The target is the addiction module toxin RelE from Burkholderiales, possibly just one domain of it: MYFLTEIKVSDFSDAGAVAAQGRFKVVSPCADAKRRDSAKVFEAVKGLQGNDQRQALLGLKMLLKLAQLGKPFNQLVDKKTVHEAFDSFYCDVTKKNETVWRYRHGDIRILFYYAADKVVLLTHTLPKRTDKLSAKDINQAKQAVVDFLTASRTAAGLQWIE

The starting design is a minibinder of 81 residues: EFEKFFNRSELSGFTKKELKNLASYRIKQFRDEFGDNPEAYRAVVKRFRSVLEELLDEADDEDEDDEEDFRRFRRRFRRRR

Folding the sequences together gives this model.
Amino acid sequence: MYFLTEIKVSDFSDAGAVAAQGRFKVVSPCADAKRRDSAKVFEAVKGLQGNDQRQALLGLKMLLKLAQLGKPFNQLVDKKTVHEAFDSFYCDVTKKNETVWRYRHGDIRILFYYAADKVVLLTHTLPKRTDKLSAKDINQAKQAVVDFLTASRTAAGLQWIE
Amino acid sequence: EFEKFFNRSELSGFTKKELKNLASYRIKQFRDEFGDNPEAYRAVVKRFRSVLEELLDEADDEDEDDEEDFRRFRRRFRRRR
């Protein structure tokens, strides 16, 4: 069972809420099947402090606005902001290479994956400490994608929390 | 041209600064697409900017909303674990 929730601009803004249907559906895994606020992206932001937390919130808000436009983010913003997070990896579930992308806002990186049906999966958020992602961060992102794709192959494998 | 790349309704939540940044990047892409034809490039950019000006007239500045959004997040997600 793989629990997901959609992340919306309305999670961050009363005045800036957009009523329009987003072109990409931005989603996060949830640790707790009973609580939407257990979304991993929210837990990651809650674990940040000071300016890092502020930059993560601003970055998420902008990423959600970009998702409304329904185009791959690298067509909308430059390479300093969006590029592949690491080399594509072969996924046994899909029998093809899969790519995790990185969105940068200030000193914050948000890793994401373009899934089928205009879904954008957020894998995790981290402060920039070095120019390269650690092997742990890379493996964690790969595992998040593999778990999502595995669950999406079964009739009731994805469970939406709202 | 603008509407081929952006739906106006999807841009209603963007600030003036964000719209200018998106537009600037798109104009640079036009240079790659129409680099062999300066007249076509200028015509596309002119039409694109005309629509952009209308959107900018309706858009808000960002900074005050960001502070309230930050406070809202802290209130909403302060919950004990």
């Amino acid at each position: 069972m793989y629990f997901l929730t959609e992340i919306k601009v309305s999670d961050f803004s009363d005045a800036g809420a957009v009523a329009a249907q987003g072109r990409f559906k931005v989603v996060s895994p949830c640790a707790d099947a009973k609580r939407r606020d257990s979304a991993k992206v929210f837990e990651a932001v809650k674990g940040l402090q000071g300016n890092d937390q502020r930059q993560a919130l601003l970055g998420l808000k902008m990423l959600l606005k970009l998702a409304q436009l329904g185009k791959p983010f690298n067509q909308l913003v430059d390479k300093k902001t969006v590029h592949e997070a690491f080399d594509s990896f072969y996924c046994d579930v899909t029998k093809k290479n899969e790519t995790v992308w990185r969105y940068r806002h200030g000193d914050i990186r948000i890793l994401f994956y373009y899934a089928a049906d205009k879904v954008v999966l957020l894998t995790h958020t981290l402060p920039k400490r070095t120019d390269k992602l650690s092997a742990k961060d890379i493996n964690q992102a790969k595992q998040a994608v593999v778990d999502f794709l595995t669950a999406s192959r079964t009739a009731a494998g994805l469970q939406w929390i709202e | 041209e603008f509407e081929k790349f952006f739906n106006r309704s999807e841009l209603s939540g963007f600030t003036k600064k964000e719209l200018k940044n998106l537009a600037s990047y798109r104009i640079k892409q036009f240079r790659d697409e129409f680099g062999d034809n300066p007249e076509a490039y200028r015509a596309v950019v002119k039409r694109f900017r005309s629509v952009l000006e209308e959107l900018l007239d309706e858009a808000d500045d960002e900074d005050e909303d960001d502070e309230e959004d930050f406070r809202r997040f802290r209130r909403r997600f302060r919950r004990r674990r």

The binder grips the target in two regions. Its opening loop and first helix lay Phe14, Leu22 and Tyr25 against the target's Met62, Leu69 and Leu76, while binder Glu18 pairs with target Lys65. Its third helix offers acidic side chains to the target's Arg54 and Lys61, then sets Phe70, Phe73 and Phe77 along a surface that includes the target's Leu57, Val45 and Phe42.

All structures and binding effects here are inferred by computation, and none has been measured. Each trial makes its swaps in the working design, the best binder so far.

## Trial 1: positions 25, 65 and 69

Binder Tyr25 rests on target residues Gln75 through Asp78, and Asp65 has no steady partner. Asp69 lies against the target's Phe12 and Ser13 and forms a salt bridge with its Lys61. What is the verdict on Tyr25Phe, Asp65Glu and Asp69Val?

Prediction: beneficial, and all three swaps enter the working design. Phe25 keeps the same neighbours. The longer Glu65 reaches the target's Lys61 and Lys65, while Val69 packs against its Phe12, Leu57 and Lys61 and makes a backbone hydrogen bond to Phe12. Plausibly, valine suits this partly oily spot while glutamate takes over the charge pairing, though no swap can claim the credit alone.

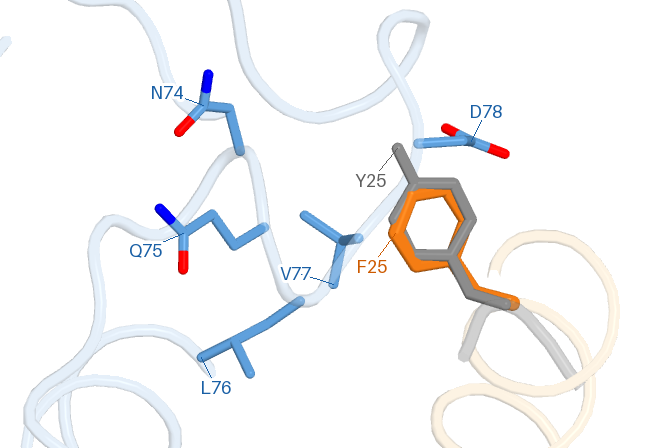
Tyr25Phe beside target residues Asn74 to Asp78, with the old side chain gray, the new one orange and the target's residues blue. Only one of the repeated predictions is pictured each time, with dashes for its possible hydrogen bonds; the text goes by what most predictions agree on, which may be fewer bonds.

## Trial 2: positions 13, 22 and 25

Binder Gly13 hydrogen-bonds through its backbone to target Lys65, Leu22 touches target Leu76, and Phe25 covers target Gln75 through Asp78. How do Gly13Ala, Leu22Tyr and Phe25Tyr compare with the working design?

Prediction: they probably match it, and are not kept. Ala13 retains the hydrogen bond and touches target Val18. Tyr22 meets the target's Leu66 and Leu69, and Tyr25 settles among its Met62, Leu66 and Val77, hydrogen-bonding to its Tyr103. This region seems to accept another arrangement without rewarding it.

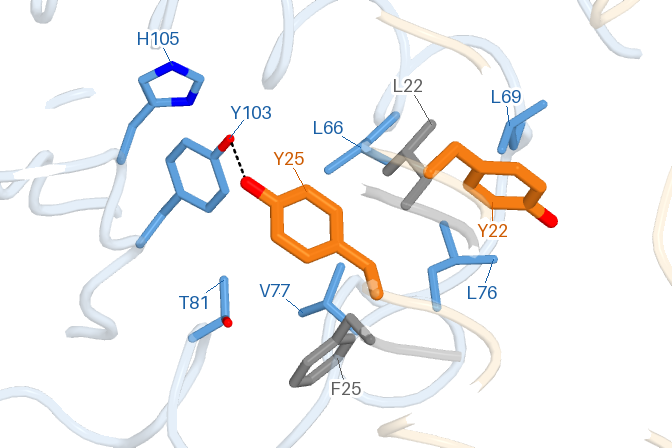
Phe25Tyr and Leu22Tyr near target Leu66, Leu69, Val77 and Tyr103, with the old binder laid onto the new pose.

## Trial 3: positions 11, 73 and 80

Binder Leu11 grazes target Leu69, Phe73 packs against the target's Val45, Lys46 and Leu57, and Arg80 has no lasting contact. Do Leu11Ala, Phe73Glu and Arg80Tyr make a tighter or a looser binder?

Prediction: looser, so the swaps are dropped. The binder shifts, with Ala11 touching target Val18 and Tyr80 touching target Asp37. Glu73 holds on to target Leu57 alone. Putting a charge where a ring covered nonpolar surface is a likely cost, although the other swaps may contribute.

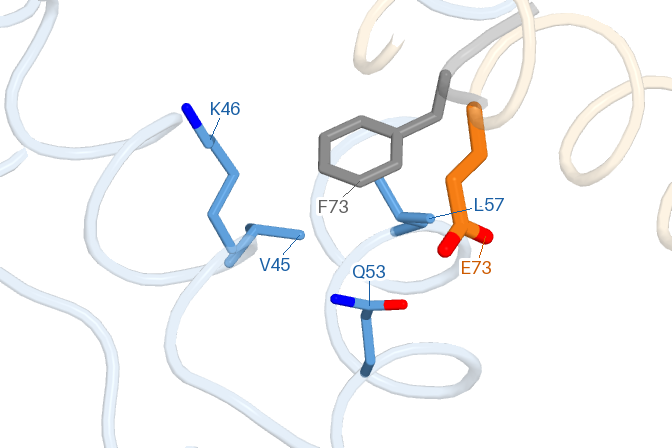
Phe73Glu among target Val45, Lys46, Gln53 and Leu57.

## Trial 4: position 76

Binder Arg76 forms salt bridges with the target's Asp11 and Asp37, but also lies near its positively charged Arg36. What is the verdict on Arg76Leu?

Prediction: neutral, and arginine stays. Leu76 gives up the salt bridges and packs against target Phe42. New nonpolar contact and relief from repulsion may together balance the lost attraction.

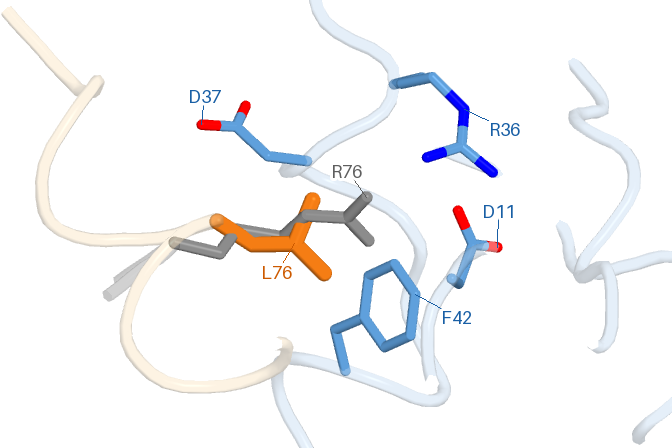
Arg76Leu with target Asp11, Arg36, Asp37 and Phe42.

## Trial 5: positions 15 and 76

Binder Thr15 only brushes target Lys65, and Arg76 still pairs with the target's Asp11 and Asp37. How do Thr15Asp and Arg76Gln fare against the working design?

Prediction: they probably underperform it, and are set aside. Asp15 touches target Met62, while Gln76 scarcely reaches target Asp37. Glutamine may fall short because it offers neither arginine's charge nor leucine's packing, but Asp15 could also be responsible.

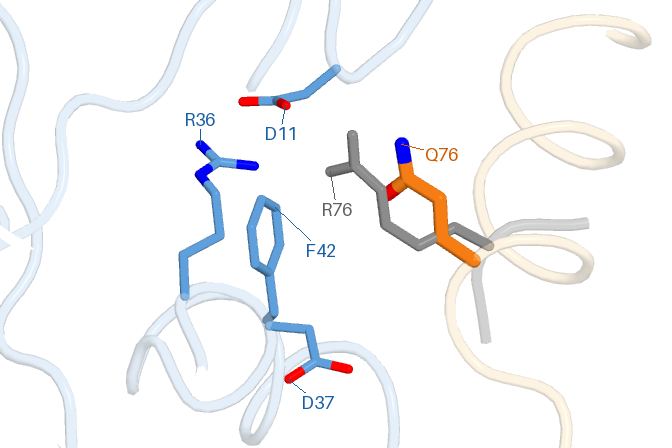
Arg76Gln near target Asp11, Arg36, Asp37 and Phe42.

## Trial 6: position 18

Binder Glu18 forms salt bridges with the target's Lys61 and Lys65 and leans on its Met62. Is the Glu18Arg variant tighter or looser?

Prediction: far looser, and it is discarded. The model cannot place this binder with confidence, so there are no new contacts to trust. Most likely, a positive side chain facing these lysines turns attraction into repulsion.

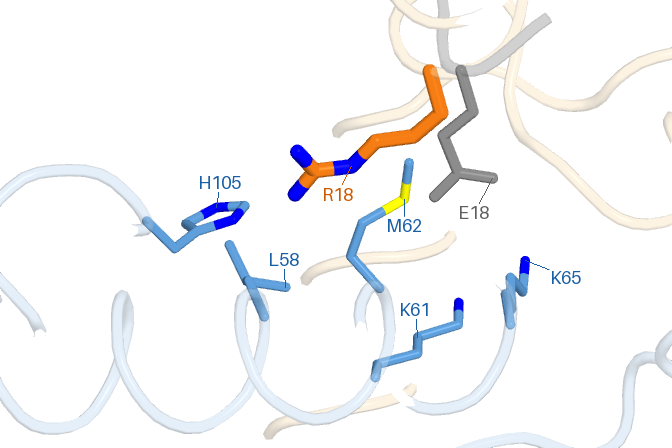
Glu18Arg with target Leu58, Lys61, Met62 and Lys65.

## Trial 7: position 70

Binder Phe70 lies against the target's Arg54, Leu57 and Leu58. What is the verdict on Phe70Leu?

Prediction: neutral, and phenylalanine remains. Leu70 touches target Gln53 instead. Since the old contacts go at no evident cost, this position appears not to need an aromatic ring.

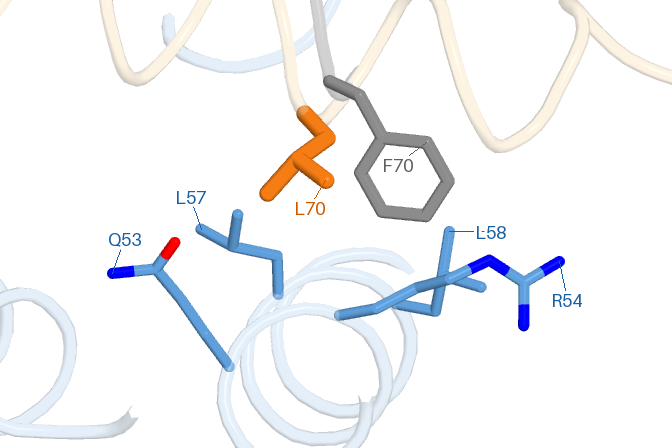
Phe70Leu beside target Gln53, Arg54, Leu57 and Leu58.

## Trial 8: positions 11, 65 and 67

Binder Leu11 makes glancing contact with target Leu69. Glu65 pairs with the target's Lys61 and Lys65, and Glu67 with its Arg54. How do Leu11Asp, Glu65Tyr and Glu67Gly compare with the working design?

Prediction: they probably underperform it, and none is kept. The pose moves, Asp11 and Gly67 find no steady partners, and Tyr65 lies on target Lys61 with no charge to pair. Binder Asp66 picks up target Arg54, but Glu18 loses its bridge to target Lys61. Removing acids from this basic face probably hurts, and glycine may also loosen the helix.

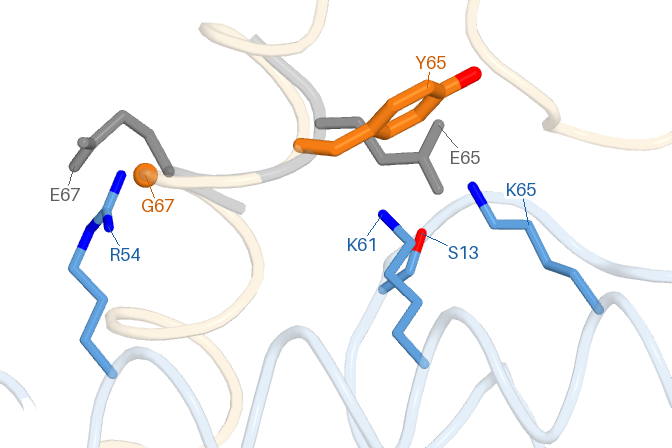
Glu65Tyr and Glu67Gly with target Ser13, Arg54, Lys61 and Lys65.

## Trial 9: position 81

Arg81, the binder's last residue, has no steady contact with the target. Does Arg81Gln make a tighter or a looser binder?

Prediction: tighter, and the swap joins the working design. Gln81 has no steady contact either. Far along the chain, binder Glu10 now touches target Leu69, while Phe5 and Phe6 lose contacts. These changes do not explain the gain, though less positive charge might help against a surface rich in lysine and arginine.

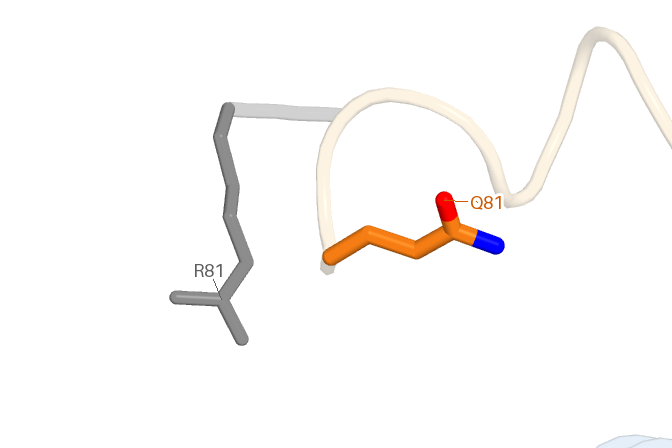
Arg81Gln with the old binder laid onto the new pose and no target residue near enough to draw.

## Trial 10: positions 4 and 62

Binder Lys4 makes a backbone hydrogen bond to target Lys71, and Glu62 forms a salt bridge with target Lys61. What is the verdict on Lys4Tyr and Glu62Arg?

Prediction: detrimental, so neither is kept. Neither new side chain holds a contact, and binder Glu18 loses its bridge to target Lys61. Arginine may be unwelcome near that lysine, but its effect cannot be separated from the tyrosine's.

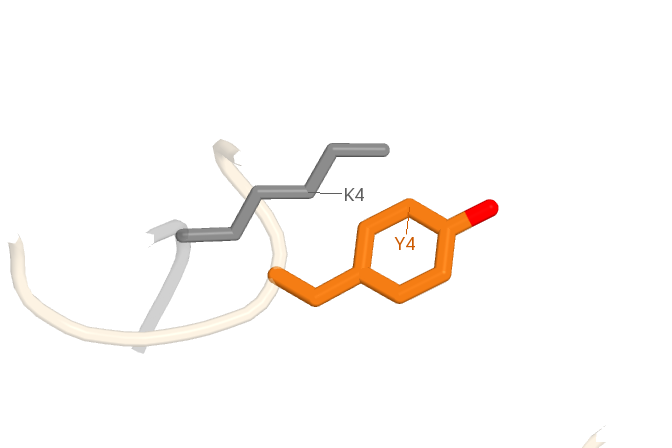
Lys4Tyr, with no target residue close enough to be drawn.

## Trial 11: positions 62 and 68

Binder Glu62 still pairs with target Lys61. Glu68 touches target Ser13 and sits near the like charge of target Asp14. How do Glu62Asp and Glu68Asp fare against the working design?

Prediction: they probably outperform it, and both are carried forward. Asp62 has no steady contact, and Asp68 leaves target Ser13 while staying near Asp14. Binder Lys4 loses its hydrogen bond too. The contacts do not account for the gain, but they suggest that the salt bridge from position 62 is dispensable.

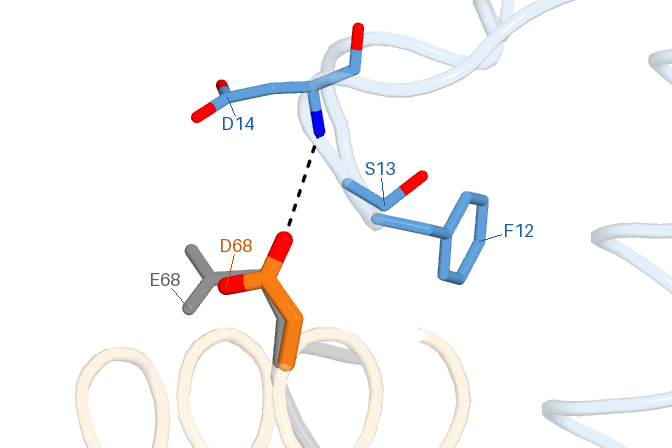
Glu68Asp near target Phe12, Ser13 and Asp14.

## Trial 12: position 72

Binder Arg72 lies along the target's Phe12 and Ser13 and forms a salt bridge with its Asp14. Is the Arg72Thr variant tighter or looser?

Prediction: looser, so arginine stays. Thr72 touches only target Phe12, and binder Arg76 loses its bridge to target Asp37. Threonine is short and uncharged, which probably leaves target Asp14 without a partner to offset the nearby binder Asp68.

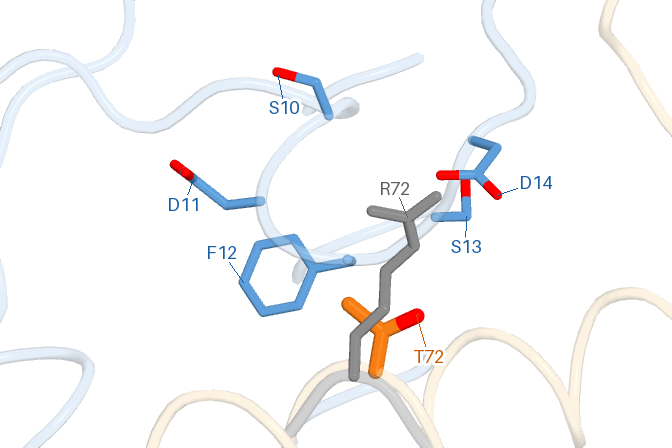
Arg72Thr against target residues Ser10 to Asp14.

## Trial 13: positions 12, 72 and 77

Binder Ser12 grazes the target's Ala17 and Val18, Arg72 pairs with its Asp14, and Phe77 packs against its Phe42 and Lys46. What is the verdict on Ser12Ile, Arg72Thr and Phe77Tyr?

Prediction: detrimental, and the set is dropped. Ile12 finds no steady contact, and Thr72 keeps only target Phe12. Tyr77 stays on target Phe42 and hydrogen-bonds to target Asp11, while binder Arg76 loses its salt bridges. Arg72Thr alone could explain the predicted decline.

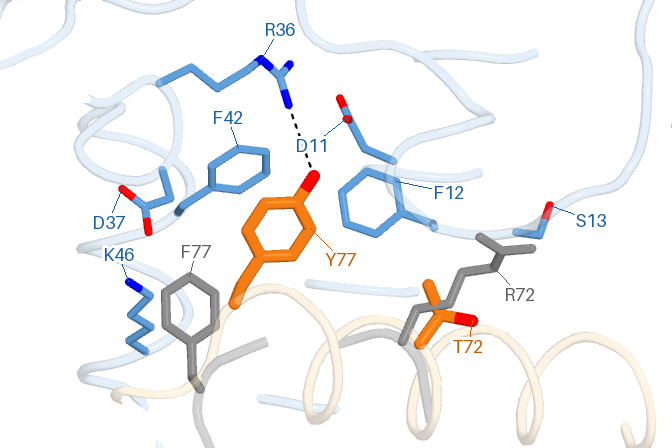
Phe77Tyr and Arg72Thr with target Asp11, Phe12, Asp14, Phe42 and Lys46.

## Trial 14: positions 26 and 72

Binder Arg26 has no steady target contact, while Arg72 reaches the target's Phe12, Ser13 and Asp14. How do Arg26Ala and Arg72Thr compare with the working design?

Prediction: they probably underperform it by a wide margin, and are discarded. Ala26 has no steady contact, and Thr72 touches only target Phe12. Binder Arg75 takes over target Asp14, but Gln29 loses its hydrogen bond to target Gln75 and Arg76 its bridge to target Asp11. The drop exceeds that for Arg72Thr alone, so Arg26 may matter indirectly, perhaps by steadying the binder's fold.

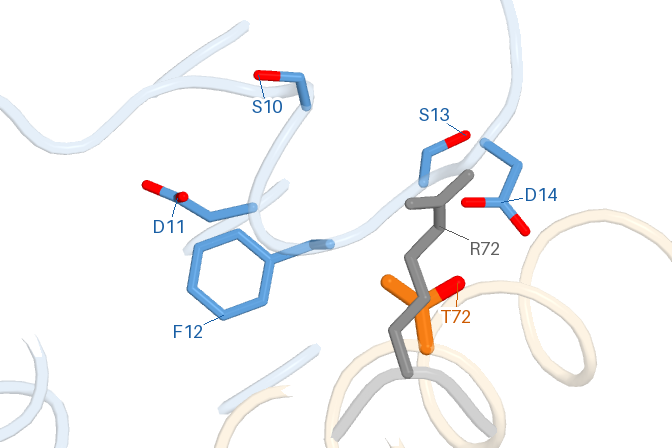
Arg72Thr beside target Asp11, Phe12, Ser13 and Asp14.

## Trial 15: positions 12 and 72

Binder Ser12 lightly touches the target's Ala17 and Val18, and Arg72 bridges to its Asp14. Do Ser12Ile and Arg72Thr make a tighter or a looser binder?

Prediction: looser, and neither is kept. Ile12 gains no steady partner, and Thr72 again meets only target Phe12. Isoleucine seems to offer nothing that makes up for the arginine.

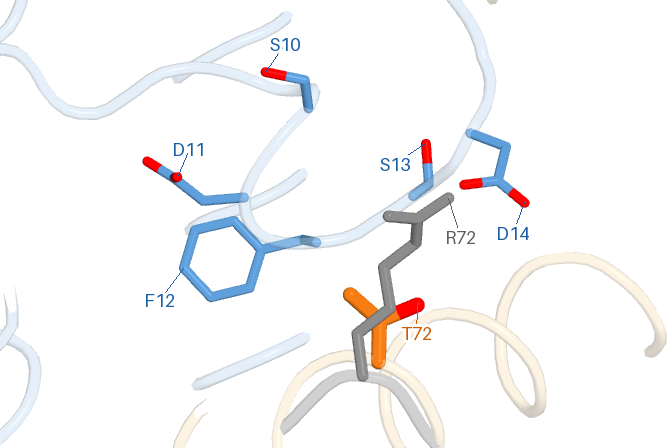
Arg72Thr near target Phe12, Ser13 and Asp14.

## Trial 16: positions 8, 12 and 72

Binder Arg8 has no lasting contact, Ser12 brushes the target's Ala17 and Val18, and Arg72 pairs with its Asp14. What is the verdict on Arg8Gln, Ser12Ile and Arg72Thr?

Prediction: detrimental, leaving the working design unchanged. Gln8 finds no partner, Ile12 now packs against target Val18, and Thr72 touches only target Phe12. Losing Arg72 remains the simplest explanation.

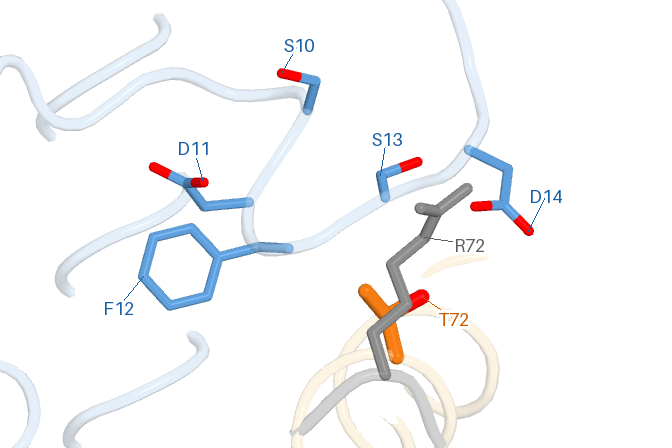
Arg72Thr alongside target residues Ser10 to Asp14.

## What this target wants

The best design overall comes from trial 11 and carries Tyr25Phe, Glu62Asp, Asp65Glu, Glu68Asp, Asp69Val and Arg81Gln: EFEKFFNRSELSGFTKKELKNLASFRIKQFRDEFGDNPEAYRAVVKRFRSVLEELLDEADDDDEEDEDVFRRFRRRFRRRQ

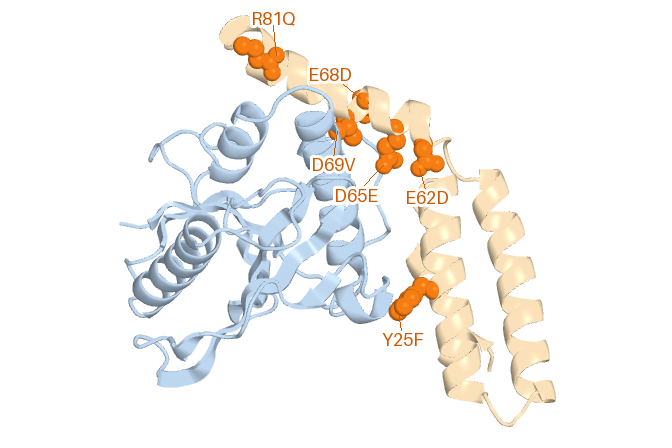
The whole final complex, with the target pale blue, the binder pale orange and the side chains that differ from the start as orange spheres.

This design is predicted to bind far better than the start, with a confidently modelled interface. The predictions favor acids facing the target's Lys61, Lys65 and Arg54, supplied by binder Glu18, Glu65, Asp66 and Glu67. They also favor arginine at binder position 72, opposite target Asp14. Position 18 and position 72 have the clearest support, since single swaps test them.

Nonpolar side chains carry much of the rest. Binder Phe14, Leu22 and Phe25 cover the region around the target's Met62, Leu69 and Leu76, while Val69, Phe70, Phe73 and Phe77 follow its Phe12, Leu57, Val45 and Phe42. Leucine appears to serve equally well at binder position 70 or 76.

The predictions argue against a positive charge at binder position 18 and against threonine at 72. More tentatively, because the swaps come in groups, they disfavor a charge at 73, arginine at 62, alanine at 26 and removing the acids at 65 and 67. Positions without steady contacts deserve care too, since a swap at the binder's very tip improves predicted binding.